# Designing a minibinder against an NLP/P60 protein

The target is an NLP/P60 protein from Halanaerobiales, possibly a single domain of it: MDIEIKKIVNRLIGIPYKHNGRSYQGVDCWGLVYLFFKELGVDLPVGDGEFVPDDWYKQEPDRYIRGIRTLGEEVGHYRYLKPLDIPYFKLYRNVITHSGVMVDDDSFIHVLINKEVRLDSMSRKYWKRKYAGAIRLTGL

The starting binder has 72 residues: MESAPERLRRLFRELRERALARGETAKAREIEALYREIMGLSEEELKSIVMMVEDPDDLEGYGEYLLSQRRQ

Backbone model:
């Protein structure tokens, strides 16, 4: 893991989940991605400008993926993942509802509902199975 | 109307039955051990797990992931 990425990871680990959170006191999955890149001096959008209800995936299943696809180029298979790629996953009802940030070729930082920010691994069968692609930001 | 415990019991049954149908008796025993550990958790925790699992393969993968986290 790159030294600057490691410093950012150390600052973000343990932040609790908070729906629509975008601060060090609490983040949701996009809020974590937003804060991670803010530490690098990259300003991602905080959202789509609208309130996000807790059950958004039932009414607007494409909402999450629609927002992140505009930010960069698609990465296909997880074998091609690189540090700073934004993997996305089909967690809830087979809808793309979750993402994180790759911190090396295998590990990603993310946060799950009712948990804290932590590292997980693409070498895990579960994460491989839920993986649906990644976005590589343009201009990094 | 299927509760989180009911859904997880059904998925564990399907996973075990699939292992036995393939002659994988060691895996079936591992599934039984995972069942006992997971179903001993609180209902709140079971609801959280059910959000991560849609089919028997998800359950096997997520169950192994959860156990690896608890052993740390």
């Amino acid at each position: 893991m790159d030294i600057e990425i490691k410093k950012i990871v150390n600052r973000l680990i343990g932040i609790p989940y908070k729906h629509n959170g975008r601060s060090y006191q609490g983040v949701d999955c996009w809020g974590l991605v937003y804060l991670f890149f803010k530490e690098l001096g990259v300003d991602l959008p905080v959202g789509d400008g609208e309130f996000v209800p807790d059950d958004w995936y039932k009414q607007e299943p494409d909402r999450y993926i629609r927002g992140i696809r505009t930010l960069g180029e698609e990465v296909g298979h997880y074998r091609y993942l690189k540090p700073l790629d934004i993997p996305y996953f089909k967690l809830y009802r087979n809808v793309i509802t979750h993402s994180g940030v790759m911190v090396d070729d295998d590990s990603f930082i993310h946060v799950l509902i009712n948990k804290e920010v932590r590292l997980d691994s693409m070498s895990r069968k579960y994460w491989k199975r839920k993986y649906a692609g990644a976005i590589r930001l343009t201009g990094l | 109307m299927e509760s989180a415990p009911e859904r997880l019991r059904r998925l564990f049954r399907e996973l075990r039955e699939r292992a036995l149908a393939r002659g994988e008796t060691a895996k079936a025993r591992e599934i039984e051990a995972l069942y006992r550990e997971i179903m001993g958790l609180s209902e709140e925790e079971l609801k959280s797990i059910v959000m991560m699992v849609e089919d028997p393969d998800d359950l096997e993968g997520y169950g192994e992931y959860l156990l690896s986290q608890r052993r740390q």

Every structure and binding effect described here is computed rather than measured.

The site combines a hydrophobic patch (target L91, Y92, L112 and Y126) with basic side chains (target R93, R124, K125, R129 and K130). Binder helix 3 brings M51 and M52 to the patch, while the following loop and helix 4 offer acidic and aromatic residues. Each mutant is made from, and compared with, the best design so far, called the reference.

## 1. Y62F/Q69L

Carrying Y62F/Q69L, the design is probably a weaker binder than the reference. In binder helix 4, Y62 rests against target Y126, and Q69 grazes target R118 and D120. Both changes remove polar groups, but the mutant cannot be placed reliably on the target, and neither change can be singled out. The starting design remains the reference.

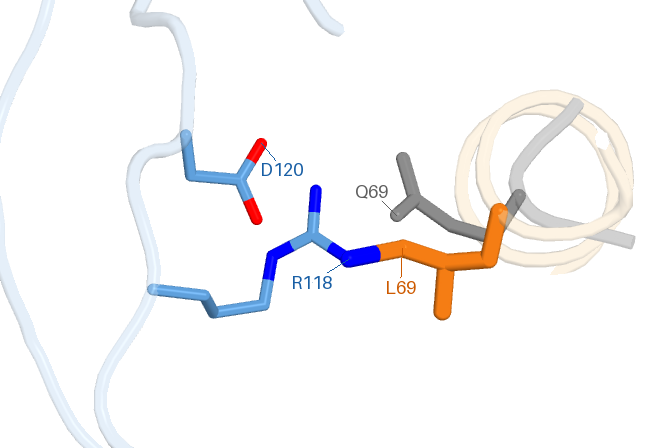
Binder change Q69L, with the old side chain in gray, the new one in orange, and target R118 and D120 in blue. Dashes in these pictures mark polar contacts in a single prediction; the text counts only contacts that most of the models share.

## 2. D58V/S68T

After D58V/S68T, the binder is predicted to hold the target far more loosely than the reference does. In helix 4, D58 forms salt bridges with target R129 and K130, and S68 hydrogen-bonds to target R124. Valine cannot pair with a charge, and both new residues are β-branched, which helices tend to disfavor. Either effect could contribute, though no dependable model of the complex emerges. Both changes are dropped.

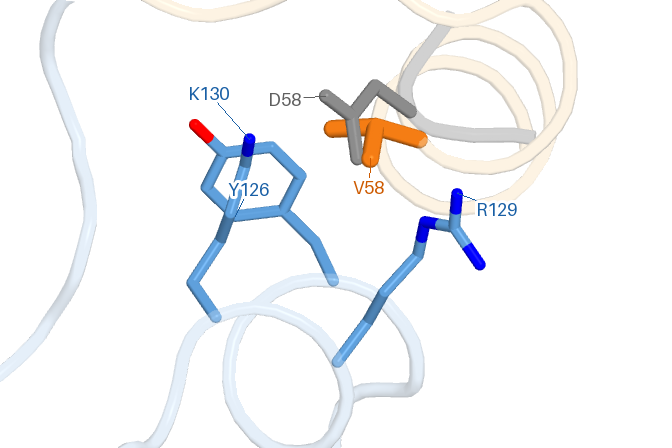
Binder change D58V, laid onto the reference's pose, with target Y126, R129 and K130.

## 3. D55Y

Set against the reference, D55Y is computed to be worse. D55, in the binder loop between helices 3 and 4, makes a salt bridge with target R129. Tyrosine is neutral and bulky, so lost charge pairing is a plausible cause, although its own position is uncertain. D55 stays.

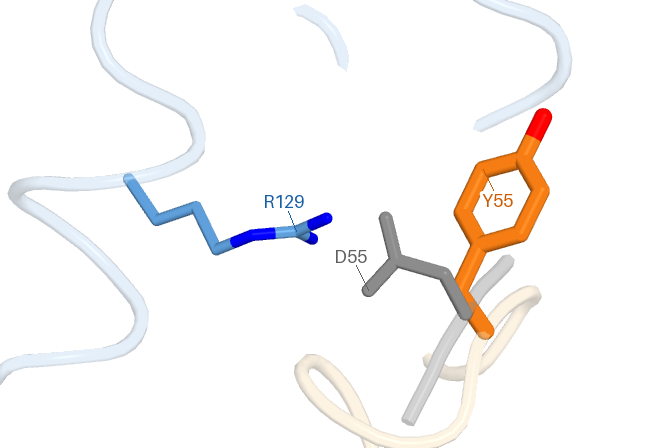
Binder change D55Y with target R129.

## 4. M51R

The M51R mutant is predicted to bind about as tightly as the reference. M51 in helix 3 lies against target Y92, whereas arginine only brushes target L91, I113 and N114. The position seems to tolerate another long, flexible side chain, but nothing is gained and methionine is kept.

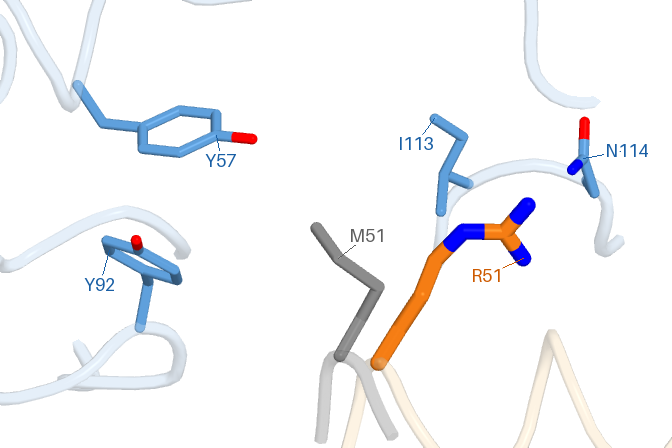
Binder change M51R with target Y57, Y92, I113 and N114.

## 5. S48N/V50S

S48N/V50S is expected to raise affinity for the target. Neither helix 3 position has a persistent target contact beforehand. Afterwards N48 just reaches target N114, S50 still has no partner, and binder Y65 loses its packing against target R124. These contacts do not explain the gain. Both changes enter the reference.

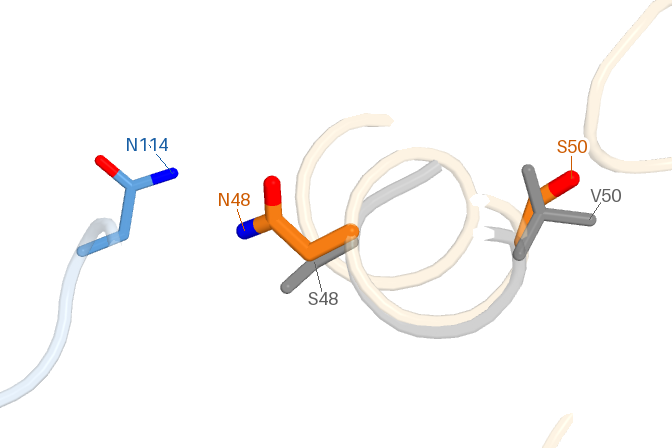
Binder changes S48N/V50S with target N114.

## 6. D55P/D58T

The binder is changed by D55P/D58T, and severe impairment is predicted. In the reference, D55 pairs with target R129, while D58 pairs with target R129 and K130 and lies against target Y126. The mutant, whose placement is unresolved, loses both negative charges, and proline also restricts the loop backbone. Its fit to this basic surface probably suffers. The reference stands.

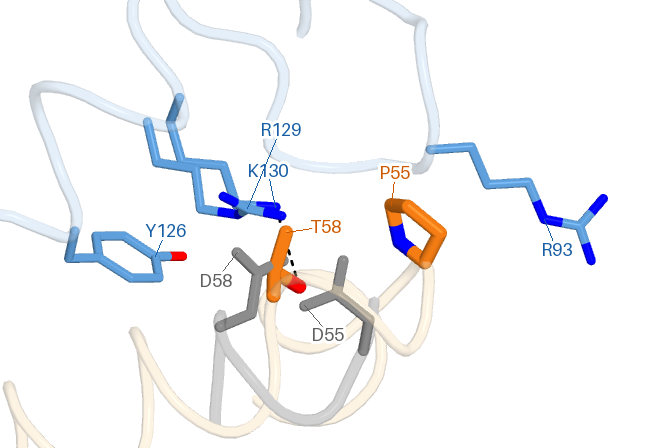
Binder changes D55P/D58T with target R93, Y126, R129 and K130.

## 7. D58Q/Y62F

With D58Q/Y62F, the design is predicted to be a much weaker binder than the reference. Glutamine can hydrogen-bond but lacks the charge that D58 offers target R129 and K130. Phenylalanine keeps the ring that meets target Y126. Chemistry makes the lost charge the likelier cause, but there is no trustworthy bound structure to check. The mutant is set aside.

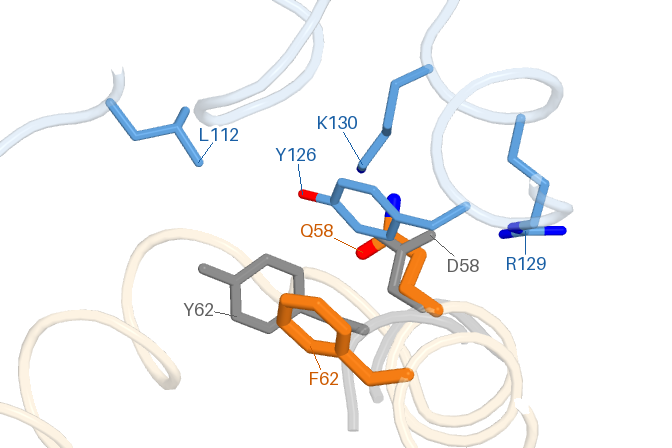
Binder changes D58Q/Y62F, laid onto the reference's pose, with target L112, Y126, R129 and K130.

## 8. E44K/M52T

After E44K/M52T, the modelled grip on the target is far looser than the reference's. In helix 3, E44 only skims target N114, whereas M52 nestles among target L91, L112 and Y126 and hydrogen-bonds to that tyrosine through its backbone. Threonine is probably too short and polar to fill this space. However, the mutant's binding geometry is unclear, and the charge reversal at position 44 may also matter. Neither change is kept.

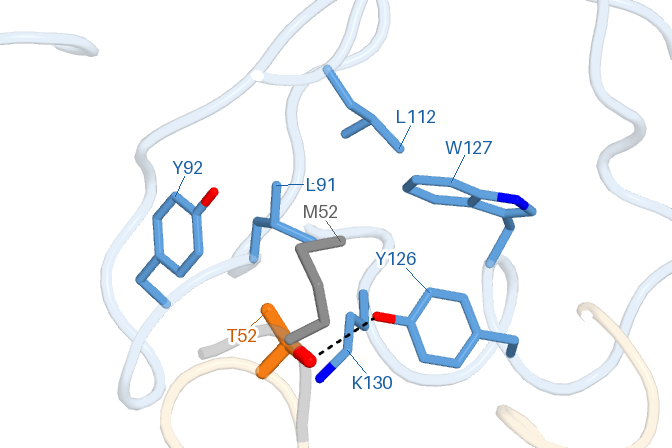
Binder change M52T with target L91, Y92, L112, Y126, W127 and K130.

## 9. D58I/Q69D

Compared with the reference, D58I/Q69D is computed to be far worse. Isoleucine cannot replace the salt bridges from D58 to target R129 and K130. Further along helix 4, Q69 leans on target R118, and whether the shorter aspartate could pair with it is unknown because the mutant finds no convincing placement. The result again suggests a need for negative charge at position 58, without isolating it. The reference is unchanged.

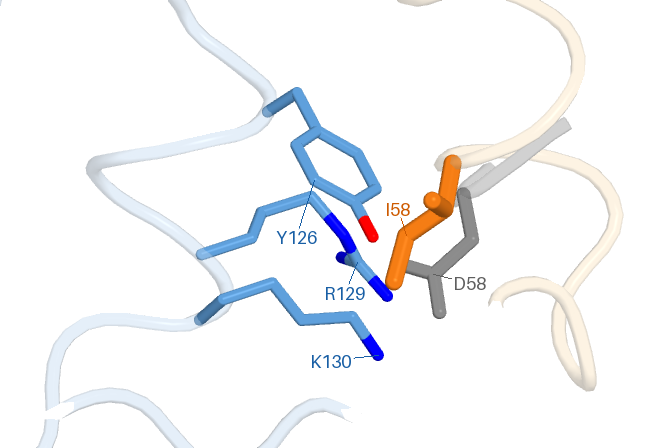
Binder change D58I, laid onto the reference's pose, with target Y126, R129 and K130.

## 10. R7Q

The R7Q mutant is expected to bind about as tightly as the reference. Neither arginine nor glutamine at this helix 1 position makes a lasting contact with the target, which fits the neutral result. The change is not adopted.

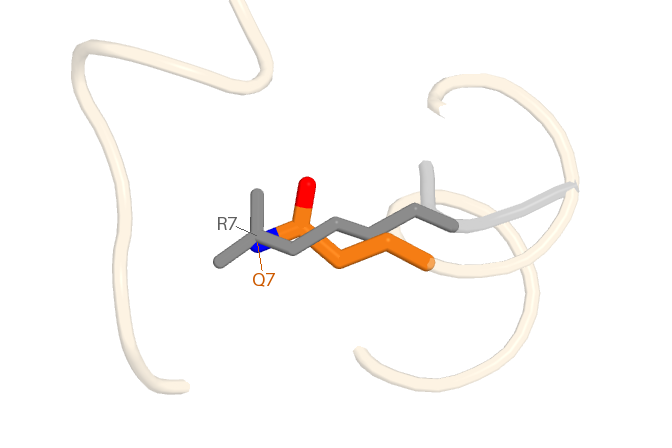
Binder change R7Q, with no target residue close enough to be drawn.

## 11. Y62F

Y62F alone is expected to raise affinity. The helix 4 ring sits against target Y126 with or without its hydroxyl. Elsewhere, binder E44 gains a hydrogen bond to target N114, and the backbones of binder M51 and target R93 become hydrogen-bonded, although binder R7 now approaches the like charge of R93. A subtle resettling of the interface may explain the gain, and F62 joins the reference.

Mutant 7 has the same parent, so its loss now points to D58Q. Q69L becomes the suspect in mutant 1, less firmly because the parent differs.

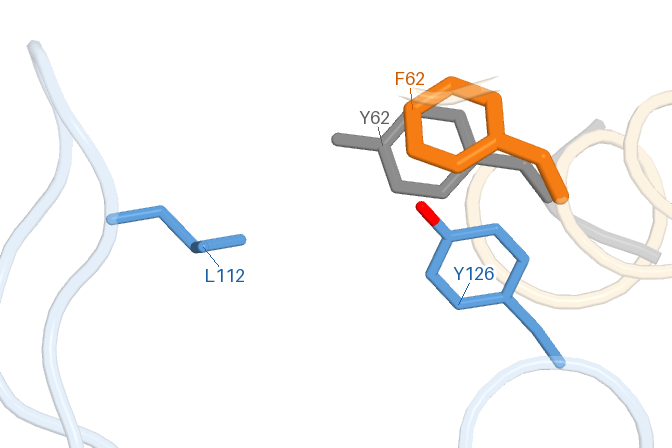
Binder change Y62F with target L112 and Y126.

## 12. D57W/F62H

Changing the binder by D57W/F62H brings a large predicted impairment. In helix 4, D57 lies alongside target R129, and F62 against target Y126. Tryptophan trades negative charge for bulk beside the arginine, and histidine offers the tyrosine a smaller, more polar ring. Either could be costly, and the mutant complex is too uncertain to tell. Both are discarded.

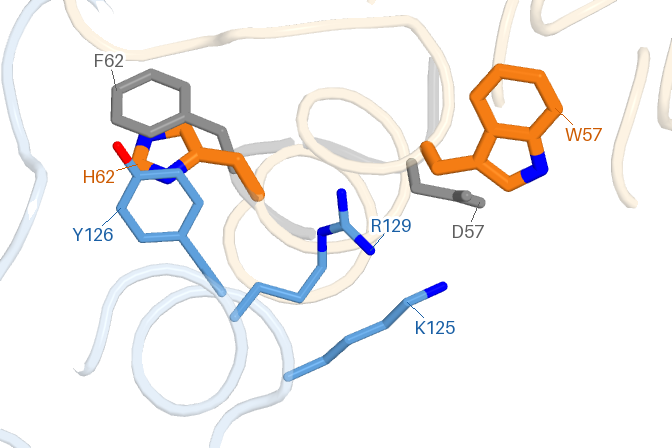
Binder changes D57W/F62H, laid onto the reference's pose, with target K125, Y126 and R129.

## 13. R7Q/G61A

Carrying R7Q/G61A, the design is predicted to be a stronger binder than the reference. Q7 replaces a like-charge encounter with target R93 by a hydrogen bond. In helix 4, G61 hardly reaches target Y126, whereas alanine fits against target K125 and Y126 and should also steady the helix. The backbone of binder S50 gains a hydrogen bond to target R93.

The neutral result of mutant 10 might suggest crediting alanine, but position 7 has no steady target contact in that background, so either change may help here. Both are carried forward.

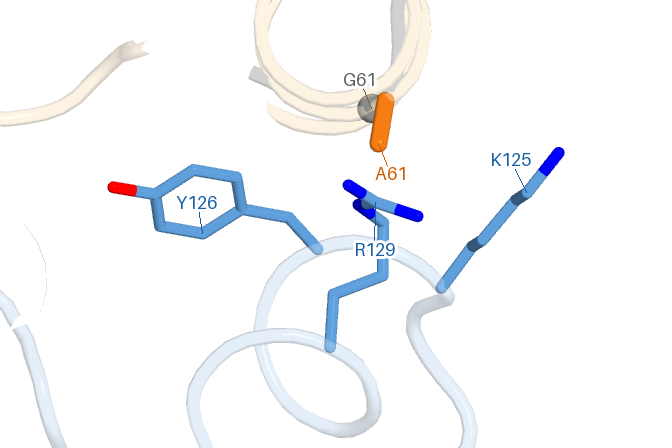
Binder change G61A with target K125, Y126 and R129.

## 14. E60I

After E60I, the binder is expected to hold on far more loosely than the reference does. E60 in helix 4 makes only glancing contact with target K125, and isoleucine has no consistent partner. So small a difference does not explain so large a loss. Electrostatic attraction may matter, since E60 and target K125 form a salt bridge in the starting design. E60 is retained.

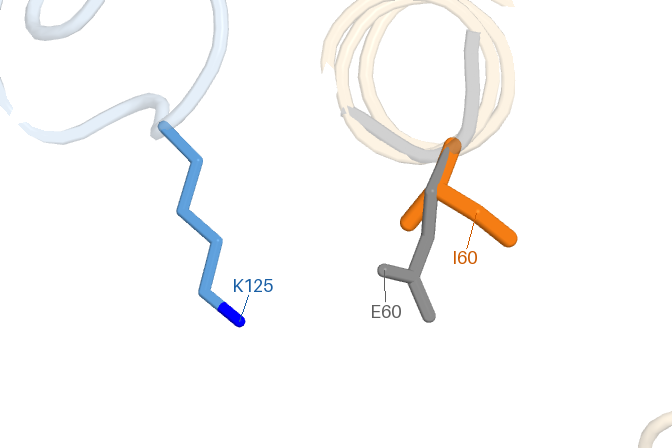
Binder change E60I with target K125.

## 15. D58E/S68T

Relative to the reference, D58E/S68T is computed to be worse. The longer glutamate keeps the salt bridge to target K130 but not to R129, while T68 meets target R124 as serine does. Binder D55 also loses its bridge to target R129, and binder E54 its packing with target N94, although the backbone of binder M52 gains a hydrogen bond to target K130. Length as well as charge appears to matter at position 58, though S68T may share the cost. Neither change is adopted.

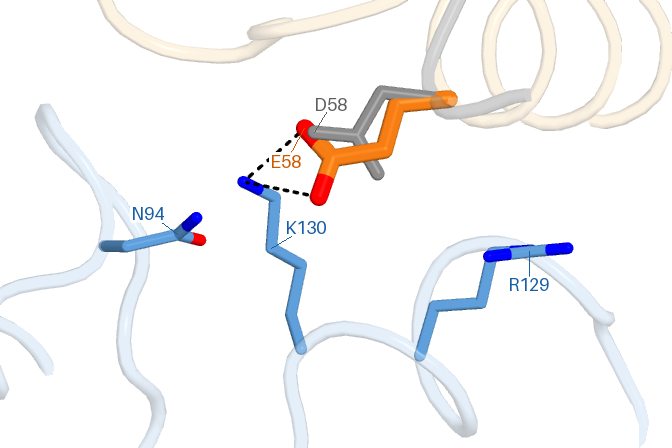
Binder change D58E with target N94, R129 and K130.

## 16. S50E/M52I

The S50E/M52I mutant is predicted to bind much less tightly than the reference. S50 bonds to target R93 through its backbone, which glutamate could in principle also do. M52 fits among target L91, Y92, L112 and Y126. Isoleucine is hydrophobic but, like threonine in mutant 8, β-branched and shorter in reach, so shape may be the problem. Without a reliable placement or separate changes, that remains an inference. The reference is kept.

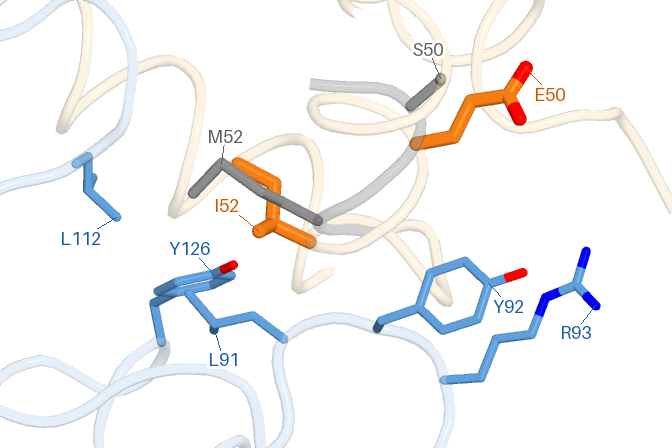
Binder changes S50E/M52I with target L91, Y92, R93, L112 and Y126.

## The resulting design

The best design overall is mutant 13, which carries R7Q/S48N/V50S/G61A/Y62F and is predicted to bind far better than the start.

Its sequence is: MESAPEQLRRLFRELRERALARGETAKAREIEALYREIMGLSEEELKNISMMVEDPDDLEAFGEYLLSQRRQ

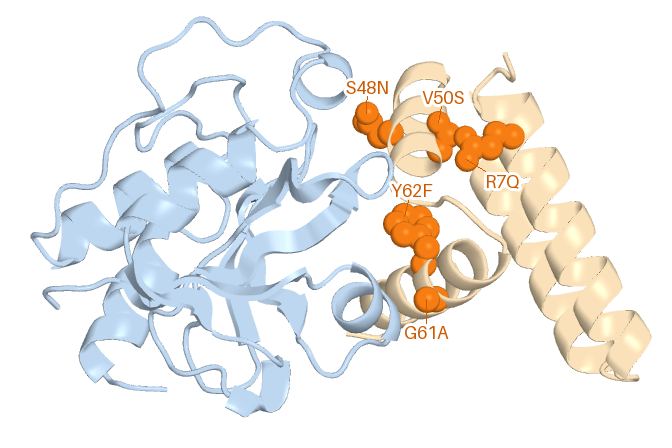
The whole final complex, with the target in pale blue, the binder in pale orange, and side chains that differ from the start as orange spheres.

## What this target wants from a binder

The predictions favor hydrophobic packing around target Y126, bordered by acidic side chains. The packing comes from a long, unbranched methionine at binder position 52, alanine at 61 and phenylalanine at 62. Among the binder's acids, they favor aspartate at 55 and 58, facing the target's R129 and K130 region, and glutamate at 60, near target K125.

Polar contacts complete the modelled interface. Target R93 is held by binder Q7, E54 and the backbone at positions 50 and 51, while binder Y65 hydrogen-bonds to target D120. Binder position 51 tolerates arginine as well as methionine.

The predictions argue against removing the charge at binder positions 55, 58 or 60. More tentatively, because these changes only come in pairs, they also disfavor lengthening D58, placing a β-branched residue at 52, and combining tryptophan at 57 with histidine at 62.